# Reading a nanobody interface, side chain by side chain

The target is an endonuclease/exonuclease/phosphatase family protein from Bacillaceae, or possibly one domain of it: MNNFAKKNVNNKAVILGDYNTGLSEDAQGVPFYGMEFMRNLLDLGWIDTWRYTHGNFSGYSWYSTKGNGFRIDHVFASPILYEVILESYFSHQERMSKISDHSVLIVELAI

The starting binder is a 120-residue nanobody: DVQLVESGGGLVQAGGSLGLSCAASGTIDGYNVMGWYRQAPGKQREMVATSGKLGRTNYADSAKGRFTISRDNAKNTVYLQMNSLKPEDTAVYYCNYYQYPPGRPPEDYWGQGTQVTVSS

Backbone model:
Amino acid sequence: MNNFAKKNVNNKAVILGDYNTGLSEDAQGVPFYGMEFMRNLLDLGWIDTWRYTHGNFSGYSWYSTKGNGFRIDHVFASPILYEVILESYFSHQERMSKISDHSVLIVELAI
Amino acid sequence: DVQLVESGGGLVQAGGSLGLSCAASGTIDGYNVMGWYRQAPGKQREMVATSGKLGRTNYADSAKGRFTISRDNAKNTVYLQMNSLKPEDTAVYYCNYYQYPPGRPPEDYWGQGTQVTVSS
Repeated sequence: MNNFAKKNVNNKAVILGDYNTGLSEDAQGVPFYGMEFMRNLLDLGWIDTWRYTHGNFSGYSWYSTKGNGFRIDHVFASPILYEVILESYFSHQERMSKISDHSVLIVELAI
Repeated sequence: DVQLVESGGGLVQAGGSLGLSCAASGTIDGYNVMGWYRQAPGKQREMVATSGKLGRTNYADSAKGRFTISRDNAKNTVYLQMNSLKPEDTAVYYCNYYQYPPGRPPEDYWGQGTQVTVSS
């Protein structure tokens, strides 16, 4: 992941999936293990598409059995995509209907 | 750096209205989201409303229908019009400025807070 991120930071690229981590603001409960990975992506210039569109607004893709929310599904866009990020949102229908235990992260780009 | 200047808090009776404003100055670089958050005594800080530079707005359920966020991009200023105020709206209201500069990590700035007190 880190090697791919360094190689592709100057290309049109996205990195997506369930990272099973985030930053402090992405967790309602126990702090994440591995937050350094997310900081390294940001330091390289990768764009957290959720935060780009929502700032500090809290959104969560997964909930613990205690009901605490966690944002652990992310799409990072390379810097060259900066001006073409149109939308980022979670579809919660899939999680609430129990088709998945995660909400679906949707990102729209103008390519 | 970005500085935030908040104004508009105060004491108001239930059912009344207040307007808050927050002006951002300094290095304004890139797309940003401005918003209002509040913290009542003994409670965690919570989002009230946010407004993105591209026009997206979000509201907490407790604010929908009563509060309106707006912004003036030329002045880098965000406003919160609060109507039909209730005693449970009593809190310190904080302005937030979240800036995403091109090619650099996001930057997060908070105001000093303004007290809103709603008496019954």

The site combines a helical patch of the target (Arg51 to His54, with Tyr82), nearby loop residues (Ile47, Asp48, Gly55 to Phe57) and a strand carrying Glu87. Numbering runs sequentially along each chain, without an antibody scheme. Nothing here has been assayed: structures and effects on binding are all computed.

Each step mutates the parent sequence, meaning the best binder so far.

## CDR1 and CDR3 around target Tyr52 and Tyr82

Step 1. Carrying Y31I+P102W+P106V, the binder is predicted to bind far less readily. In the parent, Tyr31 lies against target Tyr52 and Tyr82, Pro102 against Tyr82, and Pro106 against Leu42. The variant has no reliable pose, perhaps because losing the prolines loosens CDR3.

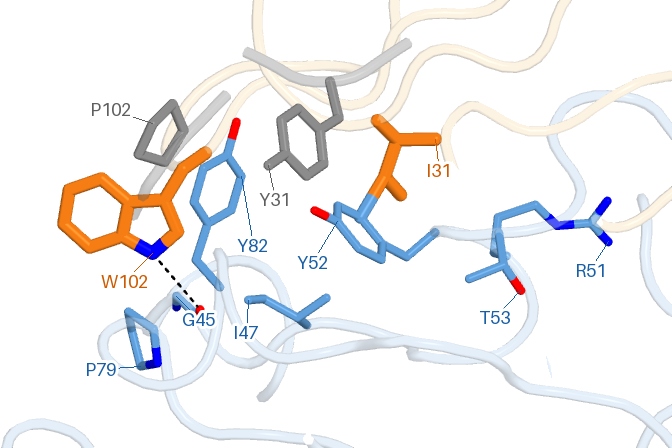
P102W and Y31I near target Ile47, Tyr52 and Tyr82, with old side chains gray, new ones orange and target residues blue. Only one of the repeated predictions is pictured each time, with dashes for its possible hydrogen bonds; the description keeps to bonds found in a majority of the models.

Step 2. Owing to Y31W+R56L+P105L+P106D, the modelled complex weakens sharply and takes no definite shape. Leucine cannot keep binder Arg56's salt bridge to target Glu87, and the prolines resting on target Leu42 are gone.

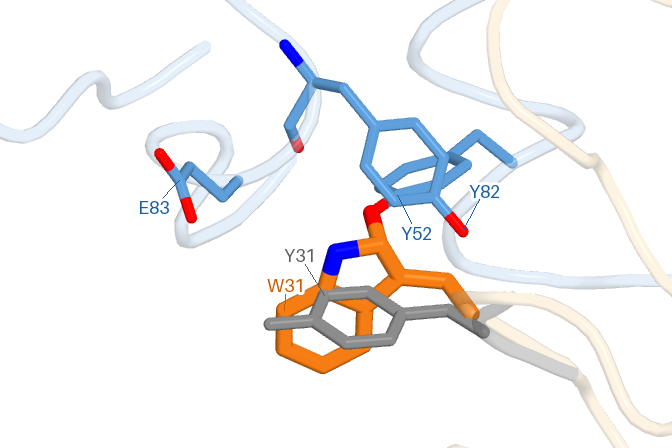
Y31W beside target Tyr52, Tyr82 and Glu83.

Step 3. Y31F+N96G+Y100H+P106T renders the binder much less sticky in prediction, with no trustworthy pose. Glycine cannot replace binder Asn96's hydrogen bond to target Asn56. Histidine may also be too short to replace Tyr100, which rests on target Ile47, Arg51 and Tyr52 while hydrogen-bonding to the Asp48 backbone.

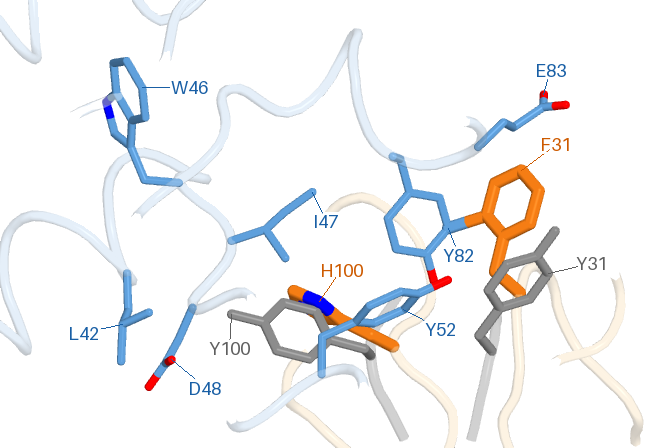
Y100H and Y31F among target Ile47, Asp48, Tyr52 and Tyr82.

Step 4. For predicted binding, the Y31R+R56N+N58I+G103K variant is severely impaired and cannot be placed reliably. It gives up the salt bridge to target Glu87 and alters the residues facing target Tyr52 and Phe57, so the cause is ambiguous.

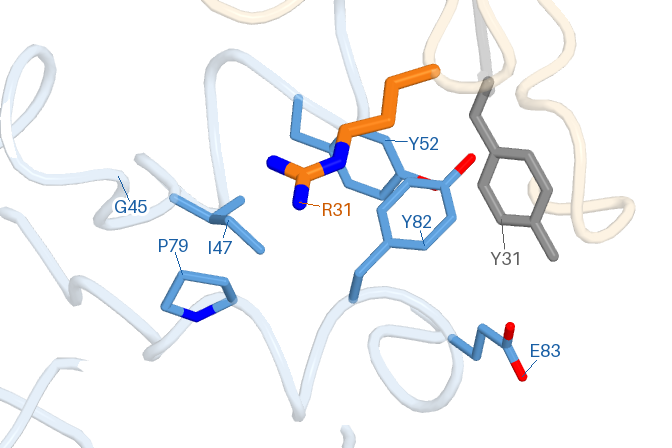
Y31R near target Tyr52, Tyr82 and Glu83.

## The loop around target Asn56 and Phe57

Step 5. With Y98D+Y100W+D108T, the binder is expected to bind far less readily, and no clear pose emerges. Aspartate removes the ring covering target Arg51, Gly55 and Asn56, tryptophan lacks Tyr100's hydroxyl, and threonine replaces a hydrogen-bond partner of Asn56. The parent stays.

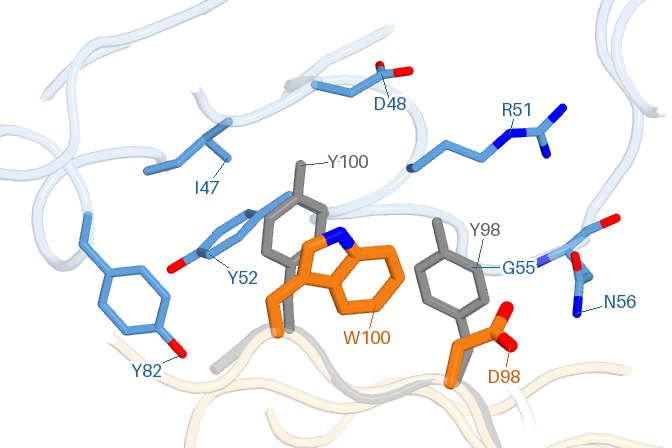
Y100W and Y98D, overlaid on the parent's pose, near target Asp48, Arg51 and Asn56.

Step 6. Through N58D+N96D+D108N, the modelled complex strengthens. Binder position 58 still rests on target Phe57, and positions 96 and 108 still hydrogen-bond to target Asn56, with Asp96 now also packing against it. Such similar contacts hardly explain the gain. This becomes the parent sequence.

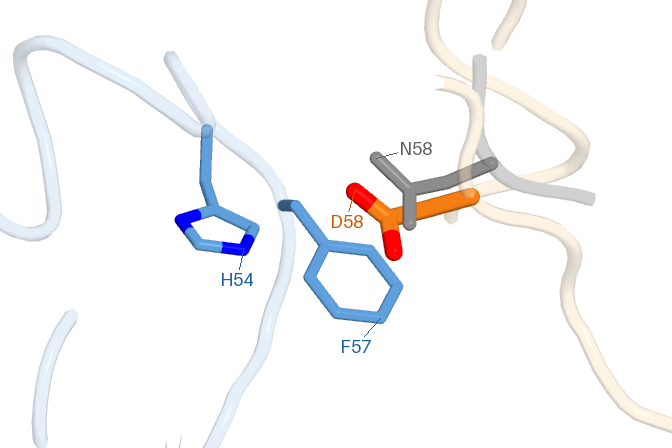
N58D beside target His54 and Phe57.

## CDR1 and CDR2 between helix and strand

Step 7. Y31Q+R56W+D58S leaves predicted stickiness about the same. Binder Gln31 adds a hydrogen bond to the target Tyr52 backbone. Trp56 trades the Glu87 salt bridge and His54 contacts for packing on Glu87 and a bond to the Leu86 backbone, while Ser58 leaves target Phe57. Gains and losses may cancel, and the parent is retained.

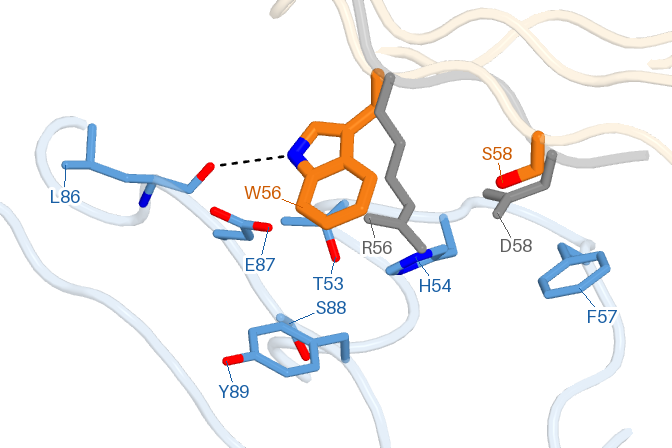
R56W and D58S near target His54, Phe57, Leu86 and Glu87.

Step 8. In predicted binding, the Y31N+G52W+E107K variant is improved. Binder Asn31 keeps tyrosine's contacts and adds a hydrogen bond to the target Tyr52 backbone. Where glycine made no lasting contact, binder Trp52 bonds to that same backbone and covers target Tyr52, Thr53 and Leu86, plausibly filling unused space. Lys107 stays clear of the target, and binder positions 96 and 108 lose their bonds to Asn56. All three mutations pass into the new parent.

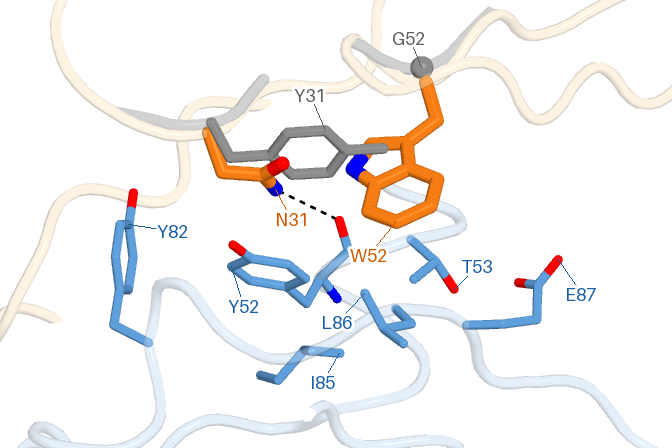
Y31N and G52W near target Tyr52, Thr53, Tyr82 and Leu86.

Step 9. Given N31S+V33N+Y100R, the binder is predicted to bind far less readily and has no dependable pose. Polar asparagine replaces the valine lying on target Thr53, His54 and Gly55, and Arg100 would bring positive charge near target Arg51.

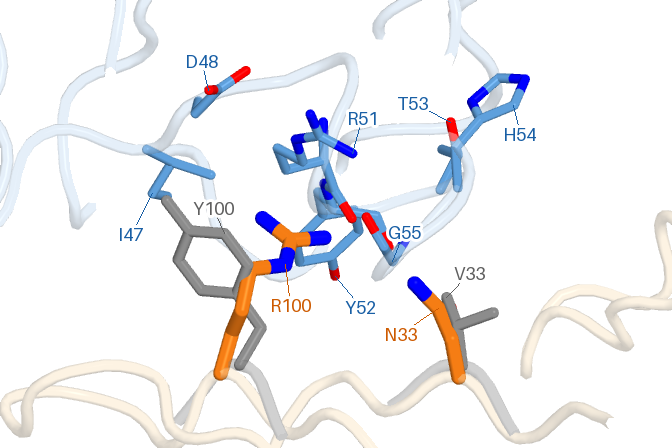
Y100R and V33N, overlaid on the parent's pose, near target Arg51, Tyr52 and His54.

Step 10. As a result of N31Y+W52G+D58N, the computed complex weakens. The hydrogen bonds to the target Tyr52 backbone vanish along with tryptophan's packing, although binder Asn58 regains target Phe57. This suggests that binder Asn31, Trp52 or both contributed in step 8, and the parent keeps them.

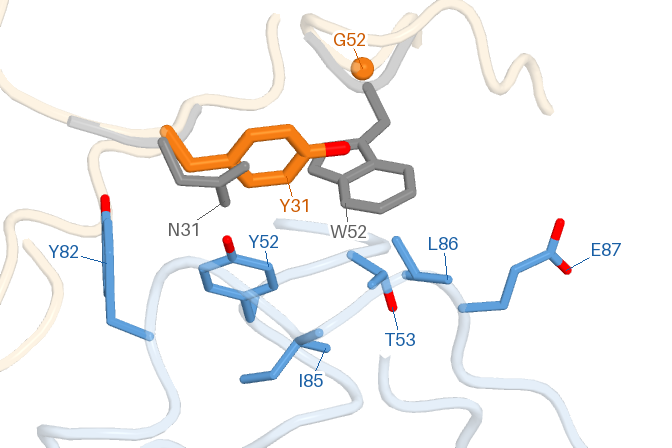
N31Y and W52G near target Tyr52, Thr53 and Leu86.

## CDR3 across target Ile47, Arg51 and Tyr82

Step 11. D96N+Y98F+Q99L+P101L makes the binder stickier in prediction. Binder Asn96 restores a hydrogen bond to target Asn56, and Leu101 packs against target Tyr82, which proline only grazed. Phe98 keeps tyrosine's contacts, suggesting that the hydroxyl is dispensable, while Leu99 makes no stable contact. Binder Trp52 shifts its hydrogen bond to the target Leu86 backbone. No mutation can be credited alone, and the set becomes the parent.

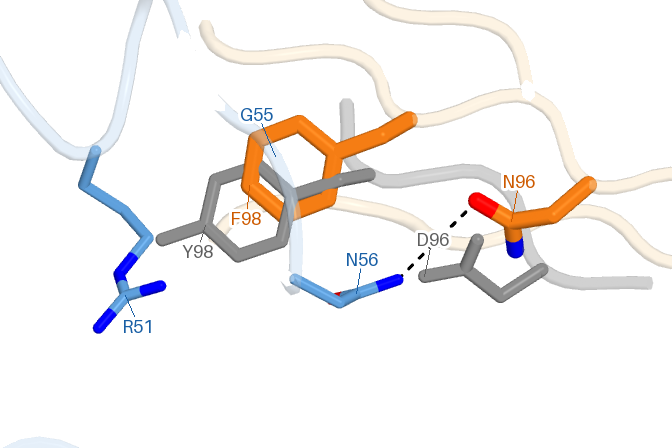
Y98F and D96N beside target Arg51, Gly55 and Asn56.

Step 12. As for expected binding, the Y100D+P102F+G103Q variant is badly impaired, with no settled pose. Aspartate strips away the ring beside target Ile47 and puts negative charge near Asp48. Phenylalanine may crowd Pro102's niche among target Gly45, Ile47, Pro79 and Tyr82.

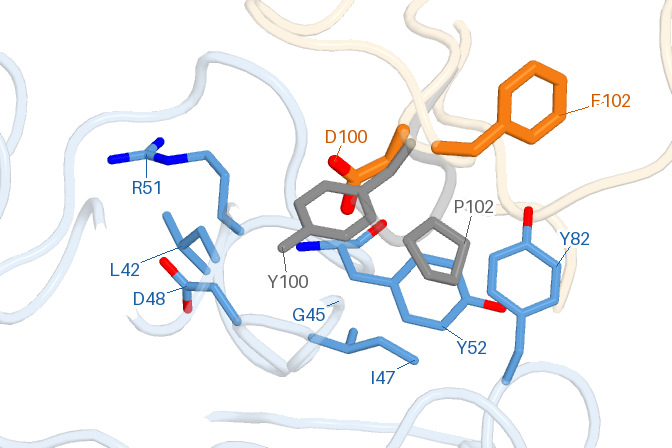
Y100D and P102F, overlaid on the parent's pose, near target Ile47, Asp48 and Tyr82.

Step 13. Bearing V33T+Y100K+P102L+G103L, the binder is predicted to bind much less readily. Again binder positions 100 and 102 change together, and no credible pose results. Flexible, charged lysine is probably a poor substitute for a flat ring against target Arg51 and Tyr52.

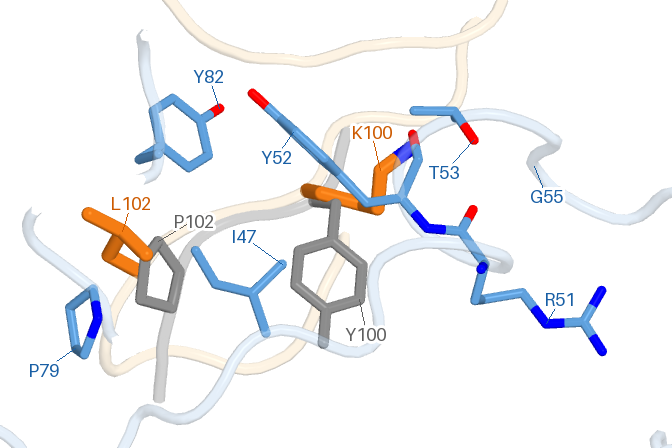
Y100K and P102L, overlaid on the parent's pose, near target Arg51, Tyr52 and Pro79.

Step 14. Following R56K+F98L+Y100V+P102H, the modelled complex weakens greatly and its geometry is uncertain. The binder loses both rings that flank target Arg51, and smaller aliphatic side chains probably leave gaps.

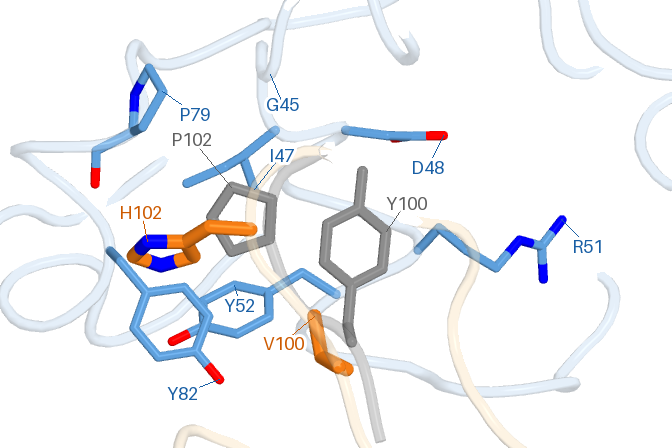
P102H and Y100V, overlaid on the parent's pose, near target Ile47, Arg51 and Tyr82.

Step 15. R56K+D58S+Y100F+L101M leaves the binder less sticky in prediction. Binder Lys56 preserves the salt bridge to target Glu87 and Ser58 stays on Phe57, but Met101 scarcely reaches Tyr82. Phe100 retains most of tyrosine's packing and loses the hydrogen bond to the target Asp48 backbone. The drop is milder than with earlier replacements of Tyr100, suggesting that the ring does much of the work.

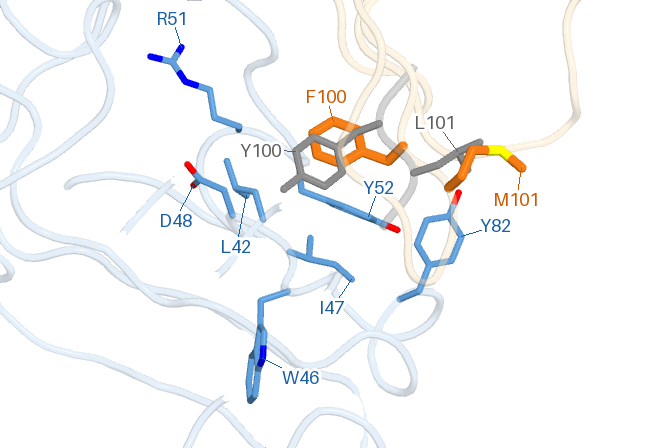
Y100F and L101M among target Ile47, Asp48, Arg51 and Tyr82.

Step 16. In expected binding, the G30S+L101R+P102I variant is essentially unchanged. Binder Ser30 gains a hydrogen bond to target Glu83, and Ile102 fills proline's niche, so proline is not required there. However, Arg101 leaves target Tyr82, and binder Asn31 and Asn96 lose bonds to Tyr82 and Asn56, respectively. The parent stands.

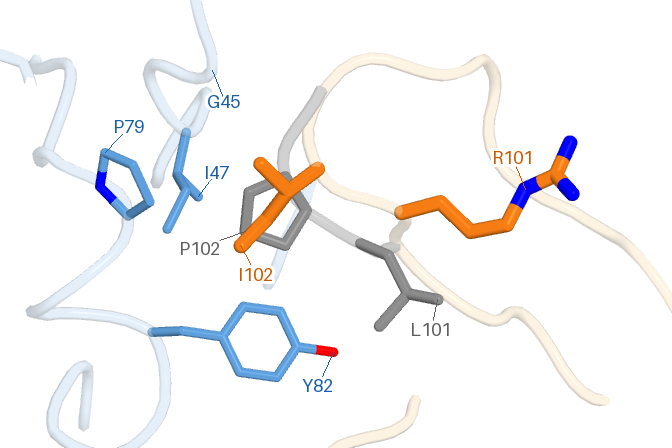
P102I and L101R near target Gly45, Ile47, Pro79 and Tyr82.

## CDR2 alongside CDR3

Step 17. With L54P+Y59K+Y100L+G103Q, the binder is predicted to bind far less readily and cannot be positioned with confidence. Proline replaces the leucine touching target Leu86 and may distort CDR2, while Leu100 offers neither ring nor hydroxyl.

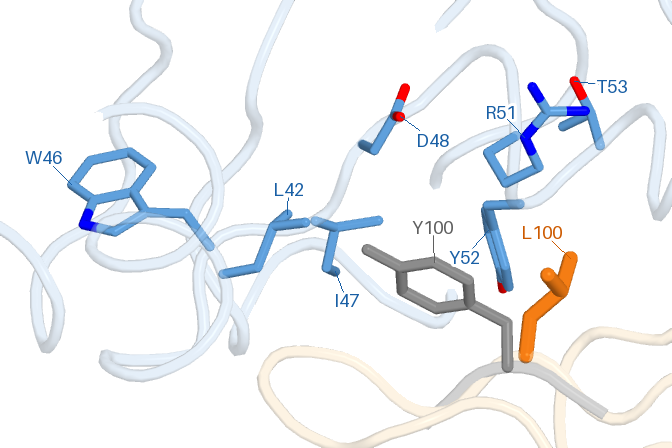
Y100L, overlaid on the parent's pose, near target Ile47, Asp48, Arg51 and Tyr52.

Step 18. Owing to Y59S+Y100N+L101I, the computed complex weakens sharply. Here a pose survives to show what is lost: binder Asn100 gives up tyrosine's packing and hydrogen bonds, only brushing target Tyr52 and Tyr82. Ile101 slips from Tyr82, and position 59 remains peripheral. A new bond from binder Asp58 to target His54 does not appear to compensate.

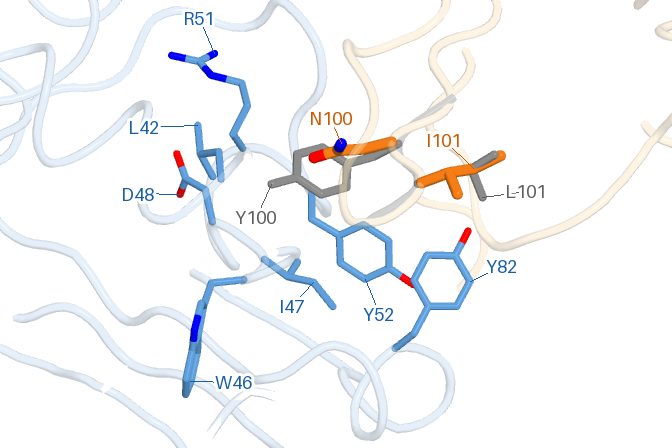
Y100N and L101I among target Ile47, Arg51, Tyr52 and Tyr82.

Step 19. G30D+L54W+F98V renders the binder far less sticky in prediction, without a convincing pose. Binder Tyr100 is intact, but Val98 cannot supply a ring over target Arg51, Gly55 and Asn56. Trp54 may also crowd target Leu86, and Asp30 may repel Glu83.

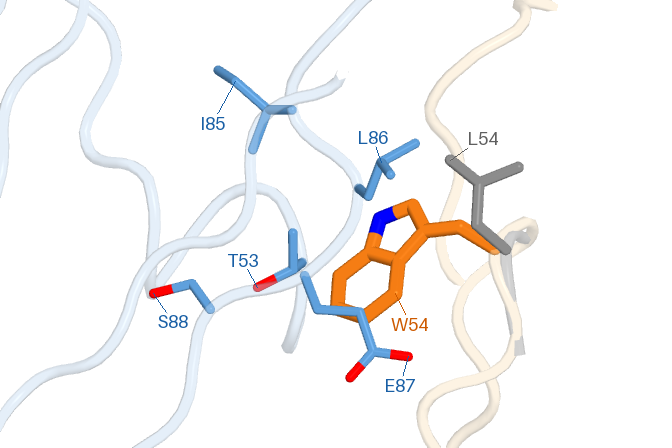
L54W, overlaid on the parent's pose, near target Thr53, Leu86 and Glu87.

## What this target asks of a binder

The best design comes from step 11, with a confidently modelled interface and far better predicted binding than the start: DVQLVESGGGLVQAGGSLGLSCAASGTIDGNNVMGWYRQAPGKQREMVATSWKLGRTDYADSAKGRFTISRDNAKNTVYLQMNSLKPEDTAVYYCNYFLYLPGRPPKNYWGQGTQVTVSS

It carries Y31N+G52W+N58D+Y98F+Q99L+P101L+E107K+D108N, position 96 having returned to asparagine.

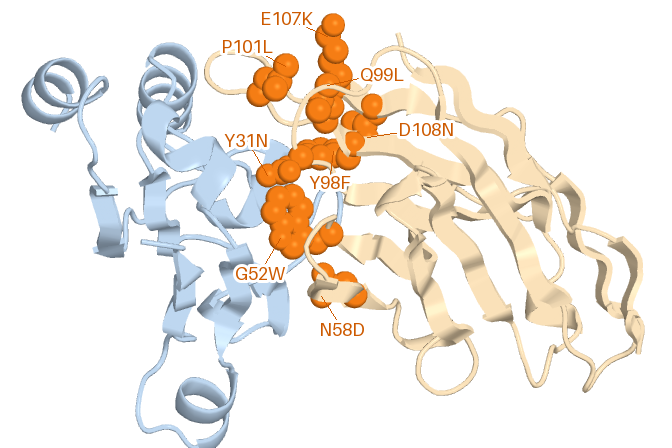
The final complex, with the target pale blue, the binder pale orange and side chains that differ from the start as orange spheres.

The predictions favor tyrosine at binder position 100, packing against target Ile47, Arg51 and Tyr52 and hydrogen-bonding to the Asp48 backbone. They also favor phenylalanine or tyrosine at 98. Around target Tyr82, leucine suits position 101, and proline or isoleucine fits 102.

Across the helix, they favor binder Asn31 and Trp52 at target Tyr52, with Val33 over Thr53 to Gly55. Binder Tyr37, Asn96 and Asn108 supply polar partners for target Asn56, and Met47 and Asp58 rest on target Phe57. Binder Arg56 pairs with target Glu87, though step 7 suggests that this salt bridge can be traded for other contacts.

The predictions argue against replacing Tyr100, removing the ring at 98, or putting an aromatic residue at 102. Since every step changes several residues, these preferences are inferred from patterns, and none is tested alone.